A nanobody against the iron-sulfur cluster insertion protein ErpA

The surface this nanobody covers on ErpA, an iron-sulfur cluster insertion protein from Methanosarcinaceae, consists of one side of a helix and the strands and loops beside it. The helix presents a mixture of acidic, polar and small nonpolar side chains, while the strands are largely hydrophobic.

The target sequence, which may be one domain of the protein, is: MVTITDAAVAALNDVLEEQNKKDHYLRVFIAGIGCSGPSFGLALEDKVNETDKTTEVGATKVIYDVELEKTVENLVIDYIDNEMGTGFVIEDPTAEPCGGGCAGCH

The starting nanobody is: QVQLVESVGGLVQPGDSLRLSCAASGPGFRFYSMAWFRQVPGKEREFVSHISTRNIANYADSVEGRFTISRDSAKRTVYLQMNTLAPEDTAAYYCAAVLLLAGPATEPEDFESWGQGTLVTVSS

Modelled complex:
Amino acid sequence: MVTITDAAVAALNDVLEEQNKKDHYLRVFIAGIGCSGPSFGLALEDKVNETDKTTEVGATKVIYDVELEKTVENLVIDYIDNEMGTGFVIEDPTAEPCGGGCAGCH
Amino acid sequence: QVQLVESVGGLVQPGDSLRLSCAASGPGFRFYSMAWFRQVPGKEREFVSHISTRNIANYADSVEGRFTISRDSAKRTVYLQMNTLAPEDTAAYYCAAVLLLAGPATEPEDFESWGQGTLVTVSS
């Protein structure tokens, strides 16, 4: 099951209120495929498709295409705010490291 | 929703460089990712580059190594540095924005706000 940290929930609530999108869902999707596997994206959407699965994390509704369930089940959505960057991150803590020949997998 | 205004483009010669800028106004710029697209008359808009809220950049294969996207959050501005320009780069360049919390976006349908476009001409 996909999880969201308390920091990410707080940041998400801020963006939903600031953008007046409280009726929106948090979409997890595949943004690309790299040598370490898929990279993920997060978007706000106001509609759920027939092929979507919805899961609730606290007061937040997370949606993703049902075909992605095994792909997203271990993902952790976090929010970082440090001098190197500010923003949401998605990672799979169970993912295996990239082999030695594939630079720039992040 | 953000509003976008591109800088003036230009007429340049092959091999020249040009920098475009796109100023954004509106609430919540920090949560928007930004992109550049280009369009030749009679063709669909073509992806050029995307930069995420965490400053992660993606490029179309045709421009990678020659173009650099960057952003300045304090100035609410995104830039496209175009080096080694060729006649094939002649197009109207559009700045685009979408509320995308993580990941890249590369399709015109992904974007909710667009600039008016600016013409870049590379002489042949």

All structures and outcomes here come from computation, and none from measurement. Residues are numbered sequentially along each chain, without an antibody numbering scheme. Each design is made from the best one so far, the incumbent, and compared with it.

At the start, the binder's CDR1 loop lies against the target helix, and Arg54 of CDR2 rests on target Gly87 and Val89. In CDR3, binder Leu101 and Ala102 form backbone hydrogen bonds with the backbone of target Leu42.

The first design combines Y32F and N55A, and it is predicted to bind better. Binder Tyr32 hydrogen bonds to target Gln19, whereas phenylalanine, lacking the hydroxyl, packs against that residue. Binder position 55 has no steady target contact before or after. A ring may be enough at position 32, but the effects of the two substitutions cannot be separated. Both are carried forward.

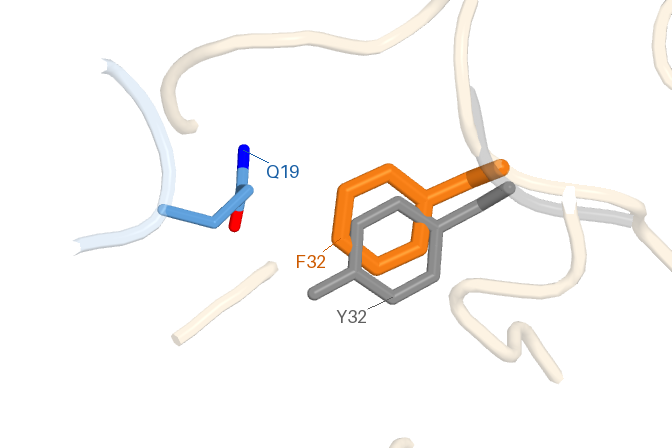
Y32F is shown beside target Gln19, with the old side chain in gray, the new one in orange and the target in blue. Throughout, dashed lines are the polar contacts of just the one model drawn; the text follows the consensus of the predictions, so the two can differ.

With G28S alone, computed binding goes up. Binder Gly28 only grazes target Glu18 and Gln19, while serine hydrogen bonds to both and also packs against Gln19. Its short side chain and hydroxyl seem well matched to this polar part of the helix. This design becomes the incumbent.

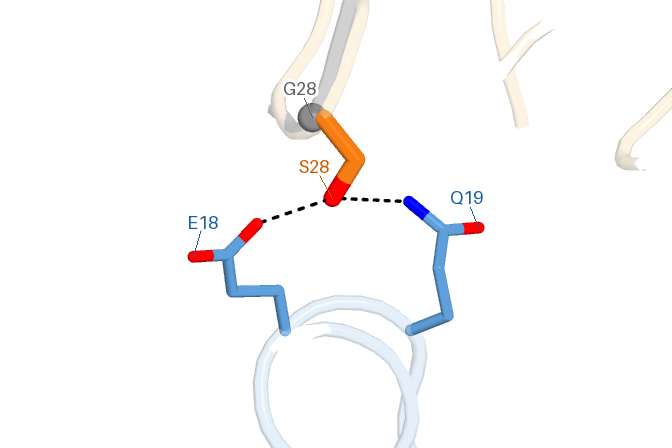
G28S is shown with target Glu18 and Gln19.

A design carrying S28I, F31Q and L99N ranks far lower. It cannot be placed reliably on the target, so we can reason only from the contacts it puts at risk. In the incumbent, Phe31 lies against target Ala11, Asp14, Val15, Tyr79 and Phe88, and Leu99 against target Val15, Gln19, Lys21 and Leu44. Polar amides probably cover these partly nonpolar patches poorly, and isoleucine lacks the hydroxyl of binder Ser28.

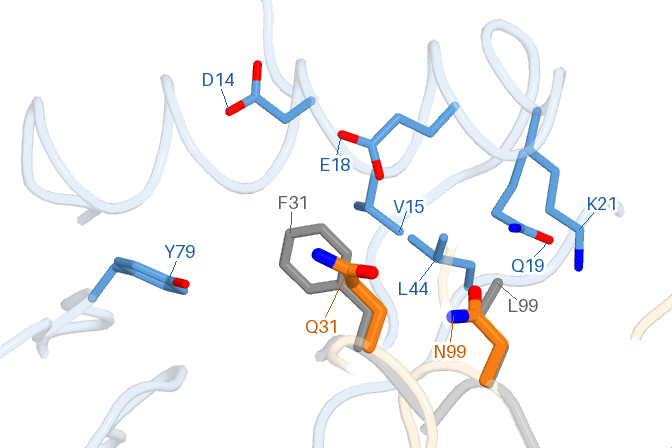
F31Q and L99N are laid onto the incumbent's pose, among target Asp14, Val15, Glu18, Gln19, Lys21, Leu44 and Tyr79.

Together, T53E and L99I are expected to hurt greatly. Binder position 53 brushes target Thr86 and Gly87 either way, and as glutamate it also brushes Phe88. Binder Ile99 keeps target Val15, Gln19 and Leu44 but loses Lys21. Branching nearer the backbone at 99, or an unpaired charge at 53, could be costly, though these modest contact changes do not explain so large a drop.

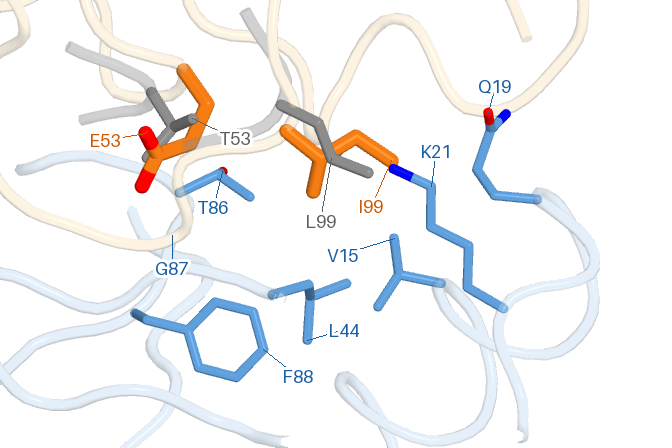
L99I and T53E are shown with target Val15, Gln19, Lys21, Leu44, Thr86, Gly87 and Phe88.

When R54Q is paired with L99K, computed binding goes down sharply. No dependable model of the complex emerges. Glutamine may be too short to lie across target Gly87 and Val89 as arginine does, and the new lysine would bring a positive charge close to target Lys21.

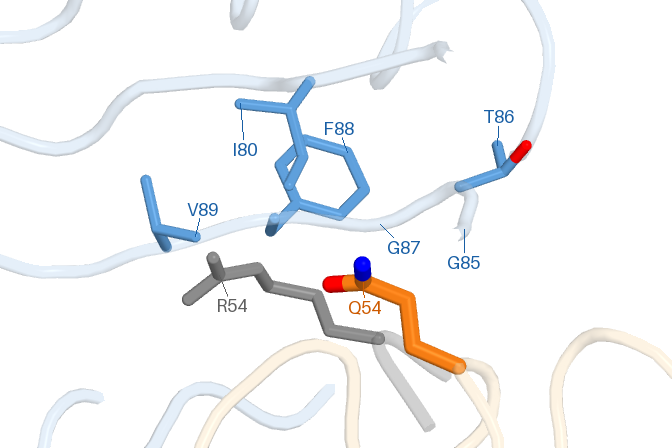
R54Q is shown with target Ile80 and the stretch from Gly85 to Val89.

The combination of F32Y and L99F is predicted to bind worse. Binder Phe99 retains target Val15, Gln19 and Leu44 but not Lys21, and the restored Tyr32 finds no steady partner. Binder Ala102 gains packing on target Phe88, but Pro27 loses its backbone hydrogen bond to target Gln19, and Ser28 loses its bond to target Glu18 and its packing on Gln19. The added bulk may shift CDR1 on the helix, which would explain why unchanged residues lose contacts.

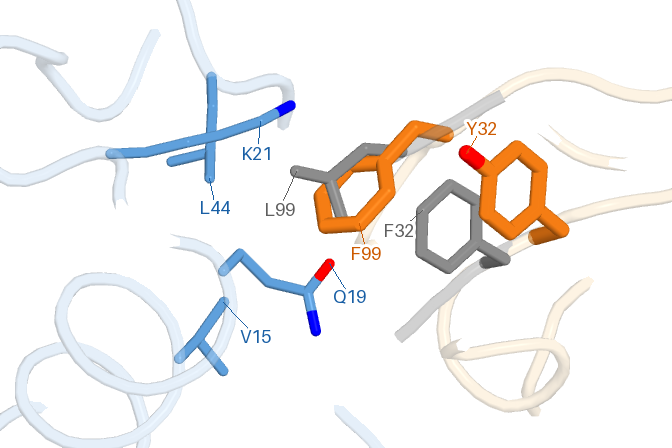
L99F and F32Y are shown with target Val15, Gln19, Lys21 and Leu44.

Introducing R30Y and R54W gives a design that ranks much lower. Its position on the target is uncertain. The incumbent's Arg30 forms salt bridges with target Asp14 and Glu18, which neutral tyrosine cannot replace. Tryptophan may also be too bulky where binder Arg54 meets target Gly87 and Val89.

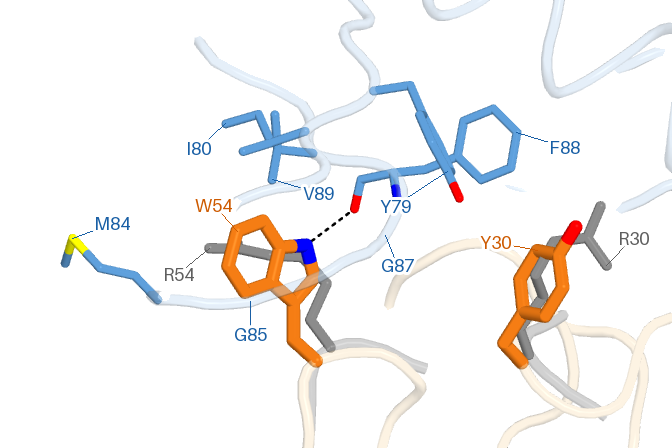
R54W and R30Y are shown with target Tyr79, Ile80, Met84, Gly85, Gly87, Phe88 and Val89.

A design carrying M34F, A102L and P104I ranks higher. Binder Leu102 keeps alanine's backbone hydrogen bond to target Leu42 and its packing on Gly41, Leu42 and Ile90. Binder position 34 has no steady target contact in either form, and Ile104 gives up proline's contact with target Ala31. Elsewhere, binder Pro27 gains packing on target Glu18, while Leu100 loses target Ala43. Leucine at 102 may cover the hydrophobic strands more fully, but no design isolates it. All three substitutions enter the incumbent.

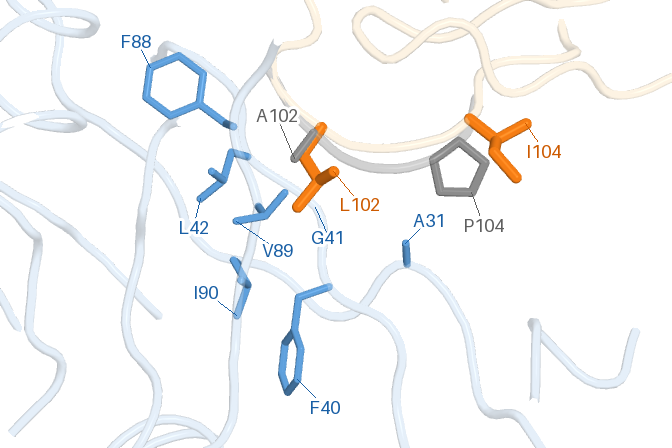
A102L and P104I are shown with target Ala31, Phe40, Gly41, Leu42, Phe88, Val89 and Ile90.

On its own, L99P sends computed binding far down. Leucine packs against target Val15, Gln19, Lys21 and Leu44, whereas proline only skims the last two. A new salt bridge from binder Glu112 to target Lys21 does not compensate. Here the loss can be traced to position 99, probably through lost packing and perhaps through proline's constraint on the loop.

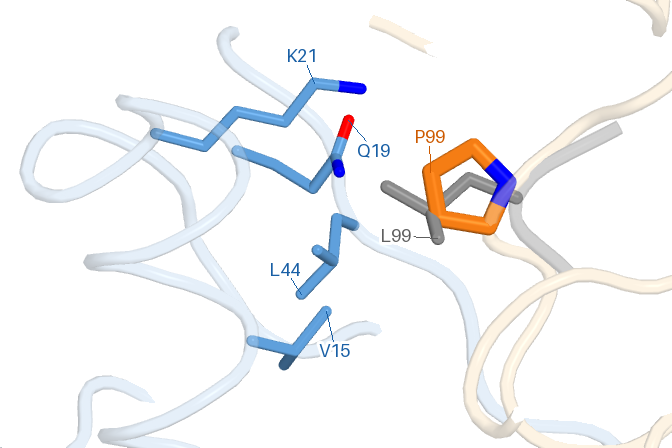
L99P is shown with target Val15, Gln19, Lys21 and Leu44.

The single substitution S28Y is expected to hurt severely. The resulting complex is too uncertain to read new contacts from. Tyrosine has a hydroxyl, as serine does, but holds it at the end of a large ring. Hydrogen bonding to target Glu18 and Gln19 from this position probably needs a donor close to the backbone.

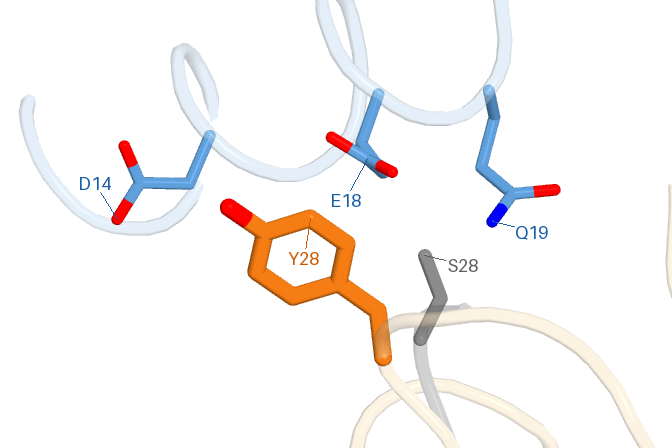
S28Y is shown with target Asp14, Glu18 and Gln19.

With F31I and L99F, the nanobody is predicted to bind far worse. Both positions stay hydrophobic, yet no convincing arrangement with the target is found. Isoleucine may not span target Val15, Tyr79 and Phe88 as the ring of binder Phe31 does, while a ring at 99 may crowd target Val15 and Leu44.

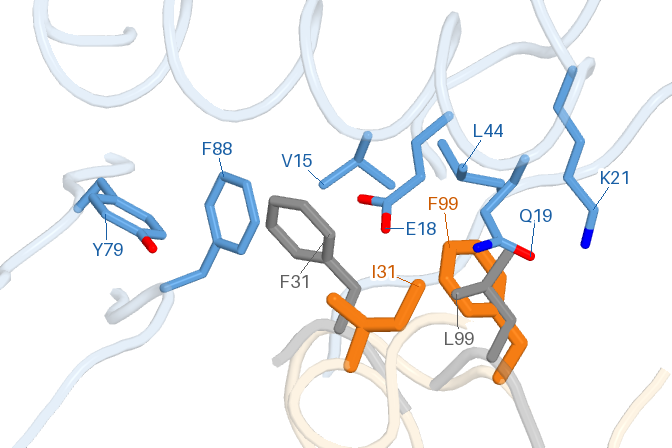
L99F and F31I are shown with target Val15, Glu18, Gln19, Lys21, Leu44, Tyr79 and Phe88.

Combining F32S, L99I and L101I brings computed binding down steeply. The binding geometry is left unresolved. Serine removes the ring that rests on target Gln19, and the incumbent's Leu101 packs against target Leu42, Leu44 and Phe88. Isoleucine matches leucine in size but branches earlier, which may spoil the fit at either CDR3 position.

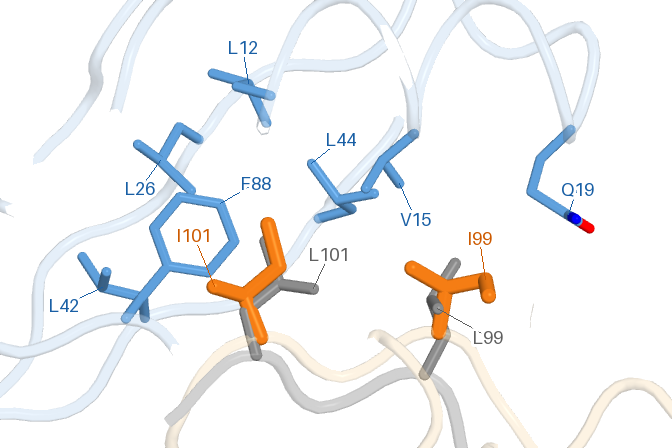
L101I and L99I are shown with target Leu12, Val15, Gln19, Leu26, Leu42, Leu44 and Phe88.

The design with S28R, F32Y and L99T ranks far below the incumbent. It yields no trustworthy contacts, but all three original side chains touch target Gln19. A long arginine, an added hydroxyl and a short threonine plausibly disturb the fit around that shared partner.

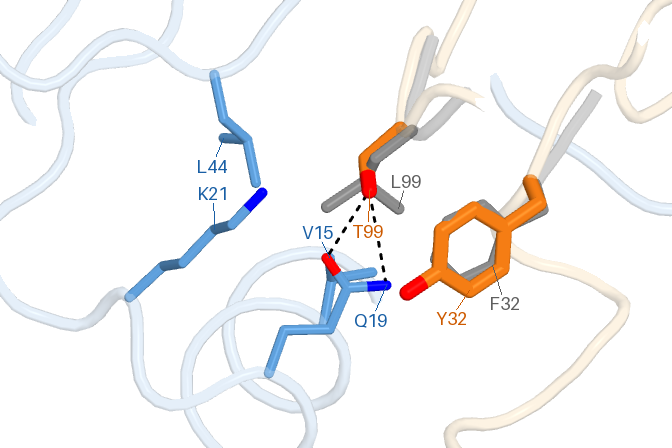
L99T and F32Y are shown with target Val15, Gln19, Lys21 and Leu44.

As a group, F32V, L100R and L101I are expected to hurt a great deal. The model does not settle on a placement. Arginine puts a charge where binder Leu100 lies against target Phe29, valine offers target Gln19 less surface, and isoleucine reshapes the side chain next to target Leu42. Any of these could contribute.

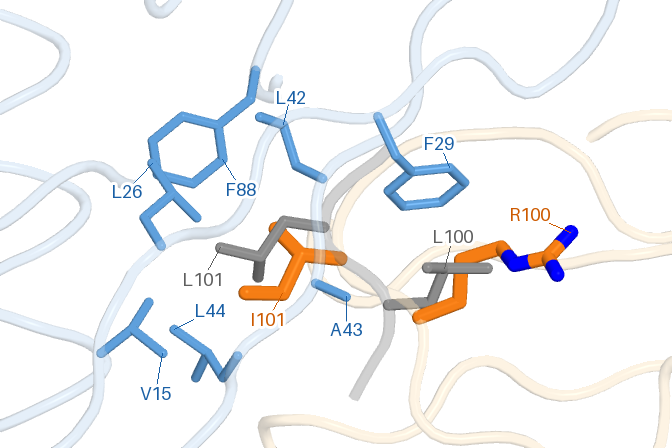
L101I and L100R are shown with target Val15, Leu26, Phe29, Leu42, Ala43, Leu44 and Phe88.

After R54D, L99I and L101K, computed binding goes down by a wide margin. The new contacts cannot be assigned with confidence. Lysine at 101 would place a charge among target Leu42, Leu44 and Phe88, where shedding water is likely to be costly. Aspartate shortens binder residue 54 and reverses its charge, and Ile99 may add to the loss.

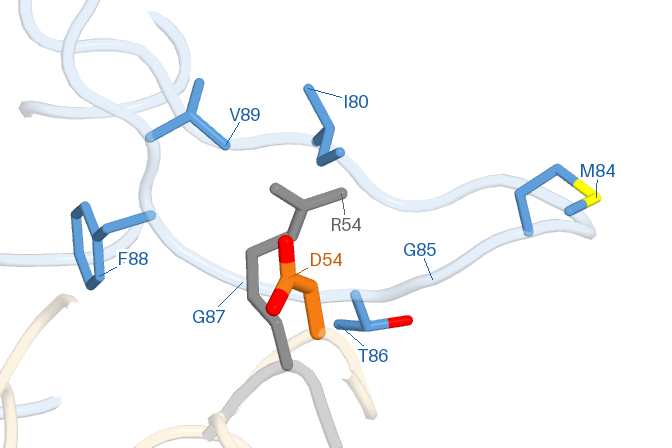
R54D is shown with target Ile80 and the stretch from Met84 to Val89.

A design pairing F31N with F32Y is predicted to bind much worse. Of the broad target patch under binder Phe31, asparagine keeps only Val15. Binder Tyr32 regains its hydrogen bond to target Gln19, but Pro27 and Ser28 lose theirs, and Pro27 no longer packs against target Glu18. This suggests that the ring at 31 helps seat CDR1, although the tyrosine may share responsibility.

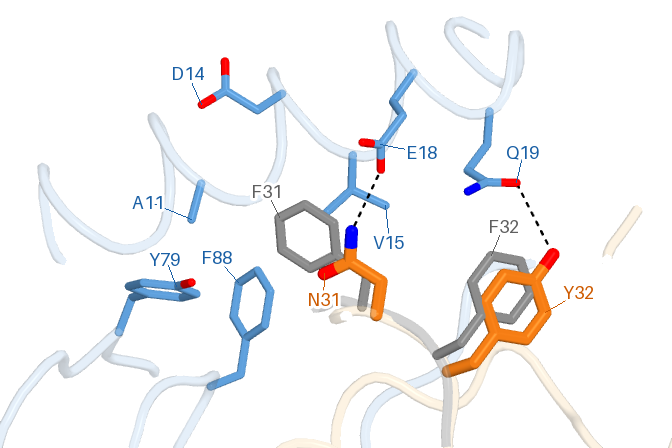
F31N and F32Y are shown with target Ala11, Asp14, Val15, Glu18, Gln19, Tyr79 and Phe88.

With R54G and L99Y, the design ranks far lower. How it would sit on ErpA is unclear. Glycine leaves no side chain to cover target Gly87 and Val89, and tyrosine may be too large for leucine's place between target Val15 and Leu44.

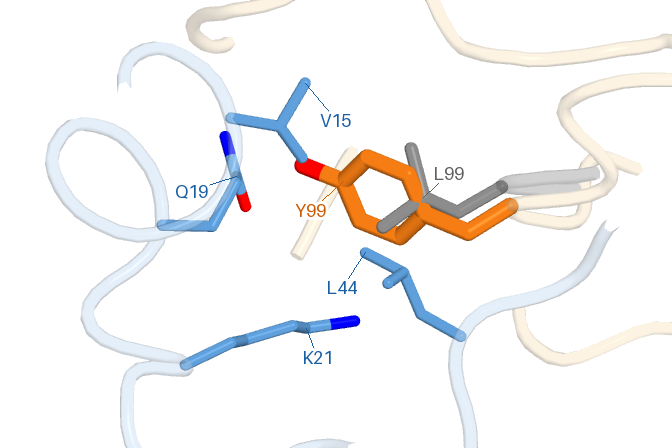
L99Y is shown with target Val15, Gln19, Lys21 and Leu44.

The substitutions S28H and R30A are together expected to hurt badly. No reliable bound structure is predicted. Alanine cannot form the salt bridge that binder Arg30 makes with target Asp14, and histidine, though able to hydrogen bond, may not fit where serine meets target Glu18 and Gln19.

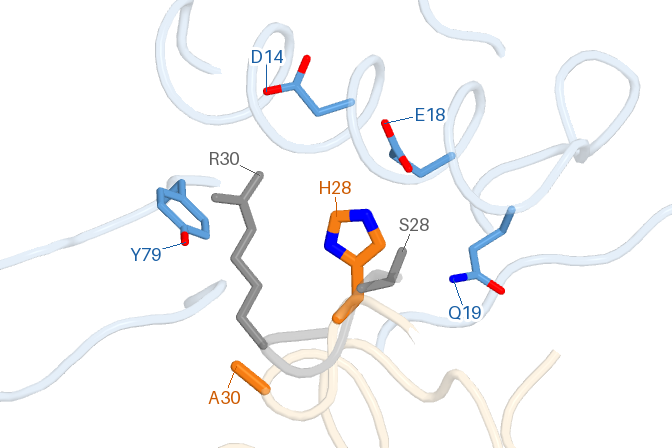
S28H and R30A are shown with target Asp14, Glu18, Gln19 and Tyr79.

The best design overall is the incumbent carrying G28S, Y32F, M34F, N55A, A102L and P104I. It is predicted to bind far better than the starting nanobody, and its interface is modelled with confidence.

Its sequence is: QVQLVESVGGLVQPGDSLRLSCAASGPSFRFFSFAWFRQVPGKEREFVSHISTRAIANYADSVEGRFTISRDSAKRTVYLQMNTLAPEDTAAYYCAAVLLLLGIATEPEDFESWGQGTLVTVSS

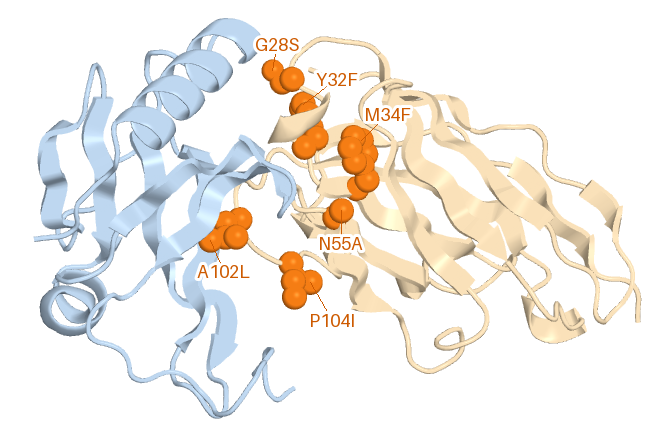
The final complex is shown with the target in pale blue, the binder in pale orange and the side chains that differ from the start as orange spheres.

Along the target helix, the predictions favor a small hydrogen bond donor at binder position 28, where serine reaches target Glu18 and Gln19. They also favor a positive Arg30 near target Asp14, an aromatic Phe31 spanning the helix and target Tyr79 and Phe88, and Phe32 against target Gln19.

Toward the strands, they favor the long Arg54 over target Gly87 and Val89, and a run of leucines in CDR3. Binder Leu99 links the helix to target Leu44, Leu100 covers target Phe29, and Leu101 and Leu102 add hydrophobic packing while their backbones pair with target Leu42.

The predictions argue against bulk at binder position 28 and proline at 99, each tested alone. Less directly, because the substitutions come in groups, they argue against replacing Arg30 or Arg54, removing the rings at 31 and 32, and putting charged, polar or differently shaped side chains in place of the leucines at 99 to 101.